Q: What is the target, and where is its site?

A: It is a DUF2004 domain-containing protein from Alphaproteobacteria, possibly just one domain of it. The site spans helices, loops and strands, including the strand that ends the chain.

Q: The target sequence is: MSIDERERDAREKIKALYGTPEGEFGPTLFVSHHKEELETDYWTDTYSTDAPTAEQILDSLVLVDTWSSEDDDNVDTYDFSLPNEATNYLLSARFEDGEVVEVSMES

The starting binder, a nanobody numbered sequentially along its chain, is: QVQLVESGGGSVQAGGSLRLSCAASGTTFDISMMGWFRQAPGKEREGVAALNVGNGETYYADSVKGRFTVSLDNAKNTVYLQMNSLKPEDTALYYCAATDPETRIRVSESSFDYWGQGTQVTVSA

The two are predicted to dock like this:
């Protein structure tokens, strides 16, 4: 599976977890935390609105790093964050056997 | 080794309040995150609230924001969950959890290494 295919799968899983119990301390918290903490200017400058939807925010995520959780050649972890370096927090998606098995909010 | 012991659970009517406590003990107390999770019958366990021990930053599930407050008493190595305006939907087994120090501060359930046995909260209509 190519890096582009894994990136697409990670983005789809992140969006699917939003609003679910499993995603509560993942994509859901990431969105709500940053809506509370970032200034209105960030939202208007980046999204042309002071109240973007969760879907707008999650669609805008930027892949900022890929790495191996096992410290080997198997790249299995994909880190996403908000555009324009707005935050040190990441949404990190980890793959096992070609499937996303975890999405976590990290810093 | 960290051991976590929850207390303060019980039964209350909707609109009421409860305060949960989680005392951390062990031979080495080196904790980066502490948090509260809950599991209702037939549902997946979900995050409720968490606190970064180092800088005091707090995190809340949307369903509890404005009603629940997590806090820490460093002198007692105890984290609290103040639960106000309780609803029947808050009925669950509540777990305290903690993480070892890590290069990354992780809020996700999978990052929590230590878990308590849980304390039952029951909210009747």
């Amino acid at each position: 599976m190519s890096i582009d295919e894994r990136e697409r799968d990670a983005r789809e899983k992140i969006k699917a977890l939003y609003g679910t119990p499993e995603g509560e301390f993942g994509p859901t918290l990431f969105v709500s935390h940053h809506k509370e903490e970032l200034e209105t200017d960030y939202w208007t400058d980046t999204y042309s609105t002071d109240a973007p939807t969760a879907e707008q925010i999650l669609d805008s995520l930027v892949l900022v790093d890929t790495w191996s959780s096992e410290d080997d050649d198997n790249v299995d972890t994909y880190d996403f964050s908000l555009p324009n370096e707005a935050t040190n927090y990441l949404l990190s998606a980890r793959f096992e056997d070609g499937e996303v098995v975890e999405v976590s909010m990290e810093s | 080794q960290v051991q976590l012991v929850e207390s303060g659970g019980g039964s209350v009517q909707a609109g009421g309040s409860l305060r949960l406590s989680c005392a951390a003990s062990g031979t080495t107390f080196d904790i980066s995150m502490m948090g509260w999770f809950r599991q209702a019958p037939g549902k997946e366990r979900e995050g409720v609230a968490a606190l970064n021990v180092g800088n005091g930053e707090t995190y809340y599930a949307d369903s509890v924001k404005g009603r629940f407050t997590v806090s820490l008493d460093n002198a007692k190595n105890t984290v609290y969950l103040q639960m106000n305006s309780l609803k029947p939907e808050d009925t669950a087994l509540y777990y305290c959890a903690a993480t070892d120090p890590e290069t990354r501060i992780r809020v996700s359930e999978s990052s929590f290494d230590y878990w308590g046995q849980g304390t039952q909260v029951t909210v009747s209509a």

What kind of evidence is there?

A: All structures and binding outcomes here are computed, and none is measured. Each candidate is compared with the baseline, the best design so far.

Q: Tell me whether I105T with R106I, in the binder's CDR3, affects binding.

A: It seems to: predicted binding weakens, and no reliable pose emerges. Binder I105 makes a backbone hydrogen bond with target S107, while R106 forms salt bridges with target E102 and E106. Isoleucine cannot replace that charge, a plausible cause, though the swaps are not separated.

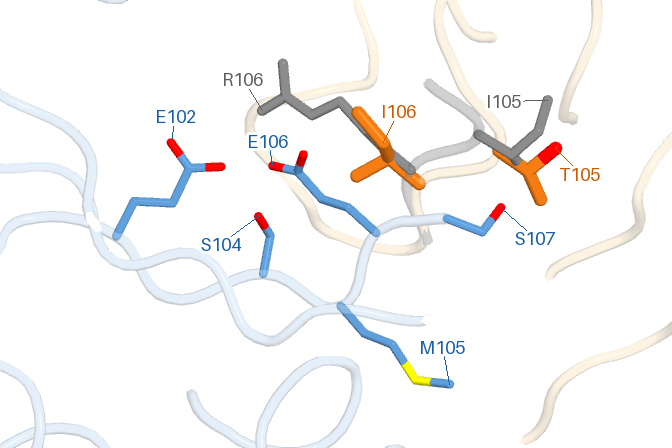
R106I and I105T near target E102, E106 and S107, with old side chains gray, new ones orange and target residues blue. Throughout, dashed lines are the polar contacts of just the one model drawn; only those that persist from model to model count as bonds in the text.

Q: Does the T103S and S108F variant of CDR3 weaken or strengthen the association?

A: It is predicted to weaken it, leaving the pose uncertain. Binder T103 only grazes target S107, but S108 hydrogen-bonds to target E102 and rests against target S104. Phenylalanine lacks the hydroxyl and may be too bulky, though either swap could contribute.

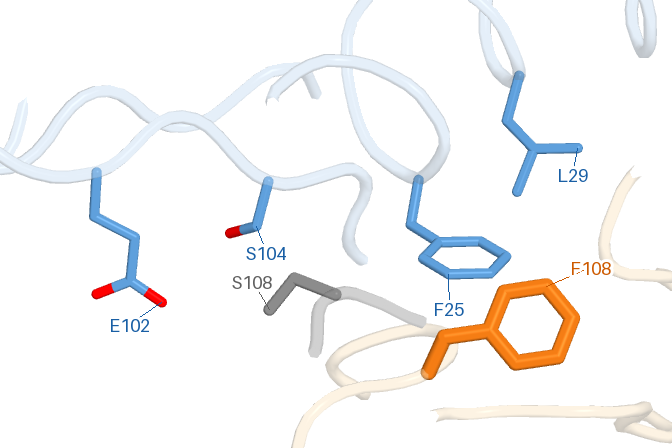
S108F beside target F25, L29, E102 and S104.

Q: Does V107I, also in CDR3, sacrifice binding strength?

A: No, predicted strength improves greatly, and this becomes the baseline. Valine lies against target F25 and L29 and forms a backbone hydrogen bond with target M105. Isoleucine keeps that bond and packs against F25 and M105, so its extra carbon probably fills this hydrophobic patch better. Elsewhere, binder E44 moves away from the like-charged target E22, and binder K65 loses a hydrogen bond to target S32.

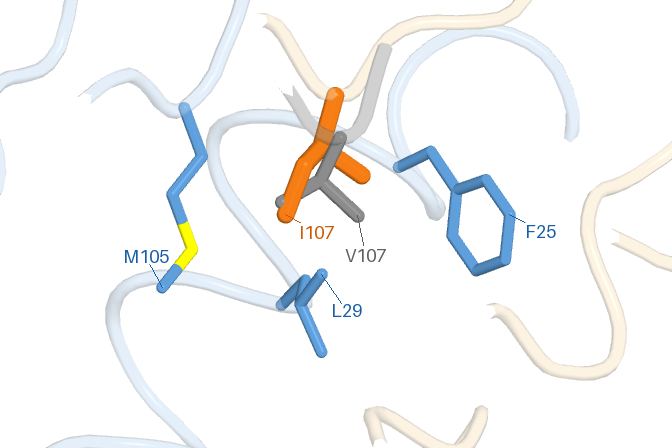
V107I among target F25, L29 and M105.

Q: Tell me whether I107Q changes how the binder binds.

A: It seems to: modelled binding weakens sharply, with no dependable pose. Glutamine's polar amide is probably a poor substitute for isoleucine against target F25 and M105.

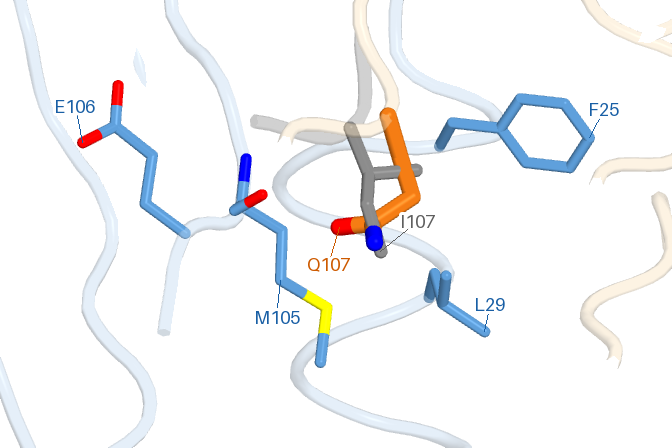
I107Q near target F25, L29, M105 and E106.

Q: Does M33L in CDR1, with S110G in CDR3, weaken or strengthen the association?

A: It strengthens the predicted association, and both swaps carry forward. Binder position 33 has no stable target contact with either side chain. Glycine gives up the hydrogen bond from binder S110 to target E102, so the contacts don't explain the gain.

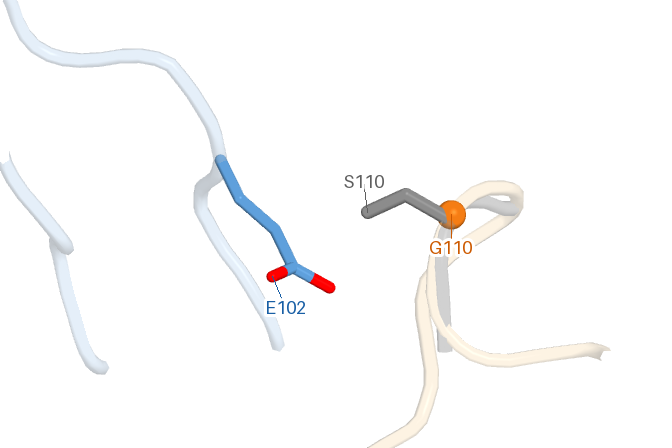
S110G beside target E102.

Q: Do I105V and I107F together sacrifice binding strength?

A: Yes, much of the predicted strength goes, and the pose is unresolved. In this baseline, binder I107 nestles against target F25, L29 and M105, where a rigid ring may not fit. Valine should still allow the backbone bond to target S107, but this pair alone cannot assign the loss.

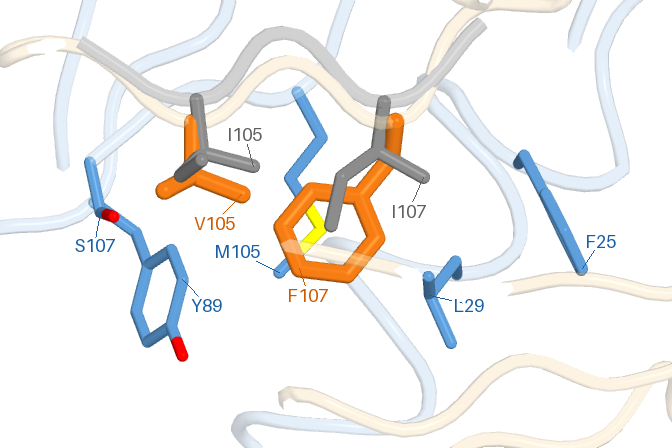
I107F and I105V near target F25, L29, M105 and S107.

Q: Tell me whether Y59L in CDR2, with F112I in CDR3, affects binding.

A: It seems to: predicted binding falls steeply, and no convincing pose remains. Binder Y59 contacts target L29, H33, Y89 and M105 and hydrogen-bonds to Y89, whereas binder F112 just brushes target F25. Losing tyrosine's ring and hydroxyl is the likelier cause, though it is not isolated.

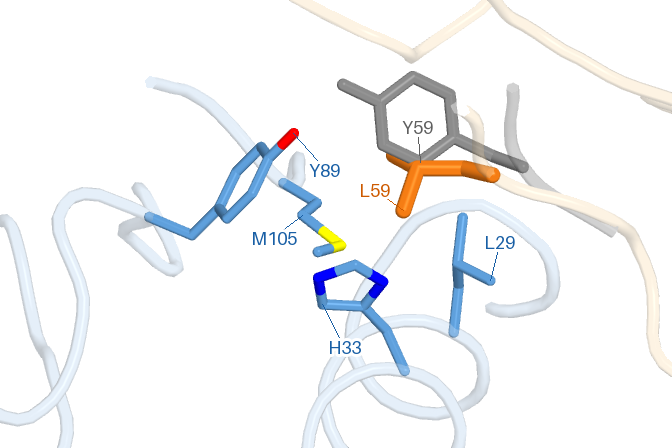
Y59L beside target L29, H33, Y89 and M105.

Q: Does I107F alone weaken or strengthen the association?

A: It weakens it greatly in the prediction, again without a trustworthy pose. This swap is therefore enough for a large loss without I105V. The space by target F25, L29 and M105 appears to need the right shape as well as hydrophobicity.

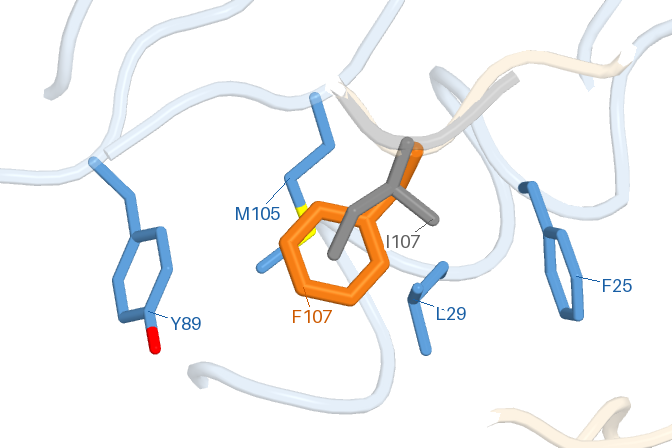
I107F among target F25, L29, Y89 and M105.

Q: Do E102G and S111A, in the binder's CDR3, sacrifice binding strength?

A: No, predicted strength improves, and both join the baseline. Binder position 102 has no lasting target contact before or after, and position 111 still only skims target E102. However, binder R104 gains packing against target S107, and binder R106 regains its salt bridge with target E106, which had lapsed. Removing a negative charge may suit this acidic surface, but neither swap can be credited alone.

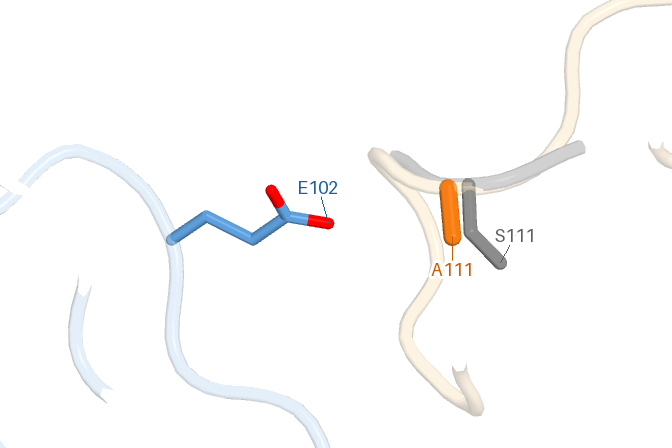
S111A beside target E102.

Q: Tell me whether S108G affects binding.

A: It seems to: predicted binding weakens greatly. Glycine makes a backbone hydrogen bond to target S104, but loses serine's packing there and its bond to target E102. Binder I107 also slips off target L29, suggesting that serine helps hold the loop in place.

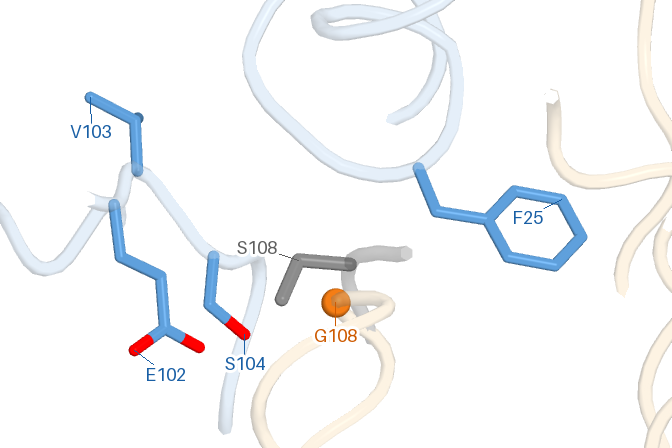
S108G near target F25, E102, V103 and S104.

Q: Does the R106Y variant weaken or strengthen the association?

A: It is expected to weaken it substantially. Tyrosine lies against target S104 and E106 but forfeits the salt bridges with target E102 and E106, and binder R104 loses its packing on target S107. Packing apparently cannot replace positive charge here.

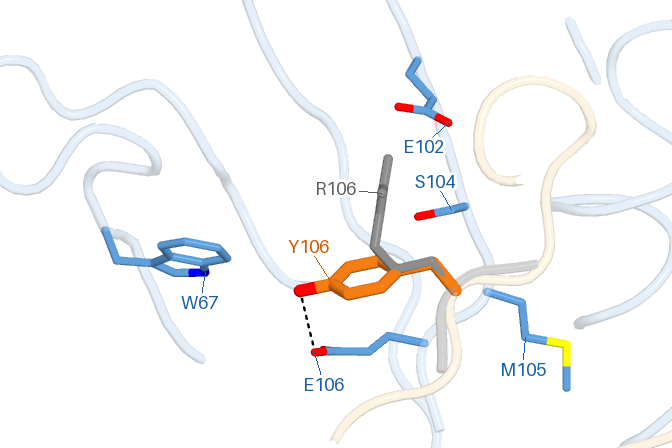
R106Y near target W67, E102, S104, M105 and E106.

Q: Does I105V by itself sacrifice binding strength?

A: No, predicted strength is about the same, and the baseline stays. The hydrogen bond to target S107 survives, probably because it uses the backbone, which a slightly shorter side chain leaves intact.

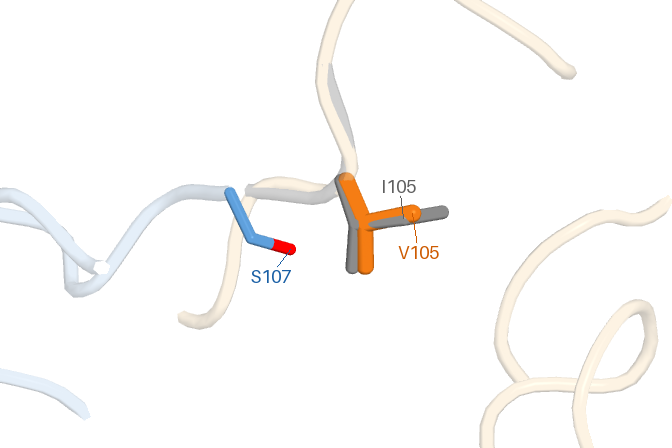
I105V beside target S107.

Q: Tell me whether V53T, in CDR2, affects binding.

A: It doesn't appear to in the prediction, so the swap is not kept. Neither side chain has a steady hold on the target. Binder E44 drifts near target E22 again, without evident cost.

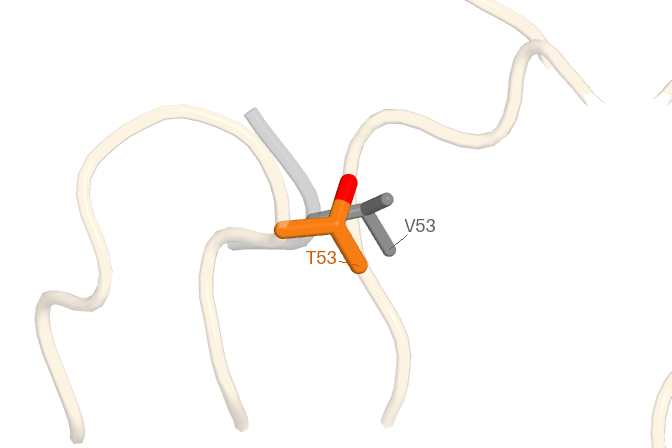
V53T, with no target residue close enough to be drawn.

Q: Does I105V with S108G weaken or strengthen the association?

A: It weakens the modelled association greatly. Valine keeps the backbone bond to target S107, but glycine loses the bond to target E102 and makes only glancing contacts. Binder I107 again leaves target L29. The single swaps point to S108G as the cause.

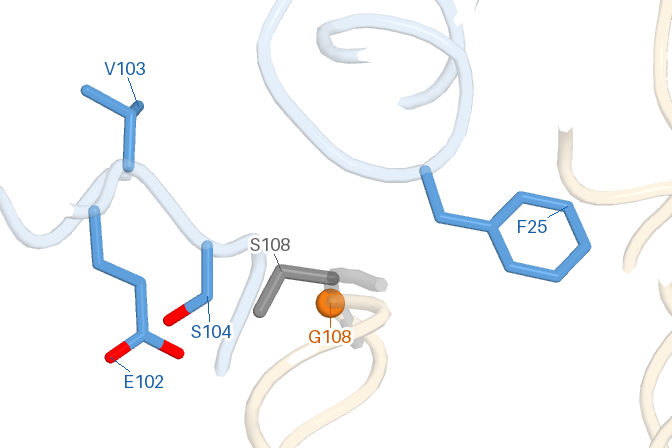
S108G beside target F25, E102, V103 and S104.

Q: Does R106H sacrifice binding strength?

A: Yes, the predicted loss is large. Histidine still touches target E106 but forms neither salt bridge, probably because it is shorter and mostly uncharged at neutral pH. Binder R104 and K65 also lose packing against target S107 and E36, respectively.

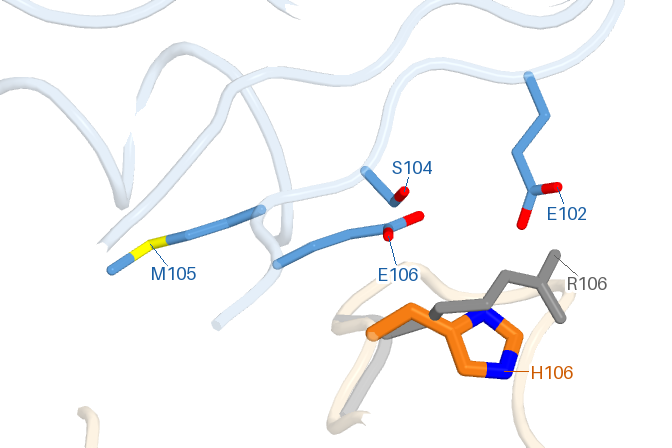
R106H near target E102, S104, M105 and E106.

Q: Tell me whether I105V with E109P, both in CDR3, affects binding.

A: It seems to: predicted binding weakens. Valine retains its bond to target S107, and position 109 remains at the fringe of target F25. Binder F112 gains packing on F25, while binder K65 loses it on target E36. Since I105V alone is neutral, proline is the likely cause, perhaps by constraining the loop.

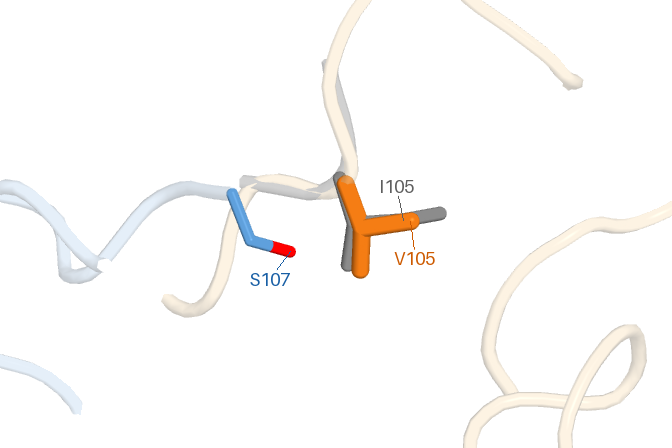
I105V beside target S107.

Q: Which design is best overall?

A: The one carrying M33L, E102G, V107I, S110G and S111A. It is predicted to bind far better than the start, with a confidently modelled interface.

Its sequence is: QVQLVESGGGSVQAGGSLRLSCAASGTTFDISLMGWFRQAPGKEREGVAALNVGNGETYYADSVKGRFTVSLDNAKNTVYLQMNSLKPEDTALYYCAATDPGTRIRISEGAFDYWGQGTQVTVSA

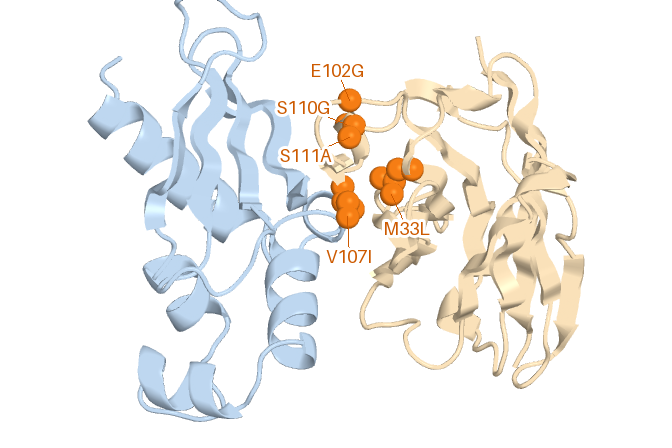
The final complex, with the target pale blue, the binder pale orange and side chains that differ from the start as orange spheres.

Q: What does this target want from a binder?

A: The predictions favor a CDR3 that pairs its backbone with target M105 and S107, through binder positions 107 and 105. Position 107 does best with isoleucine against target F25, L29 and M105, while 105 accepts isoleucine or valine. They also favor arginine at 106 for target E102 and E106, and serine at 108 to hydrogen-bond with target E102.

Binder Y59 against target L29 and Y89 looks worth keeping, though it is changed only in a pair. Other modelled supports are never varied: binder R104 bridges to target D79 and E106, binder K65 bridges to target E36, and binder F37 and A50 pack against target F25.

The predictions argue against glutamine or phenylalanine at binder 107, tyrosine or histidine at 106, glycine at 108, and probably proline at 109. They leave room for small side chains at the binder's peripheral positions 102, 110 and 111.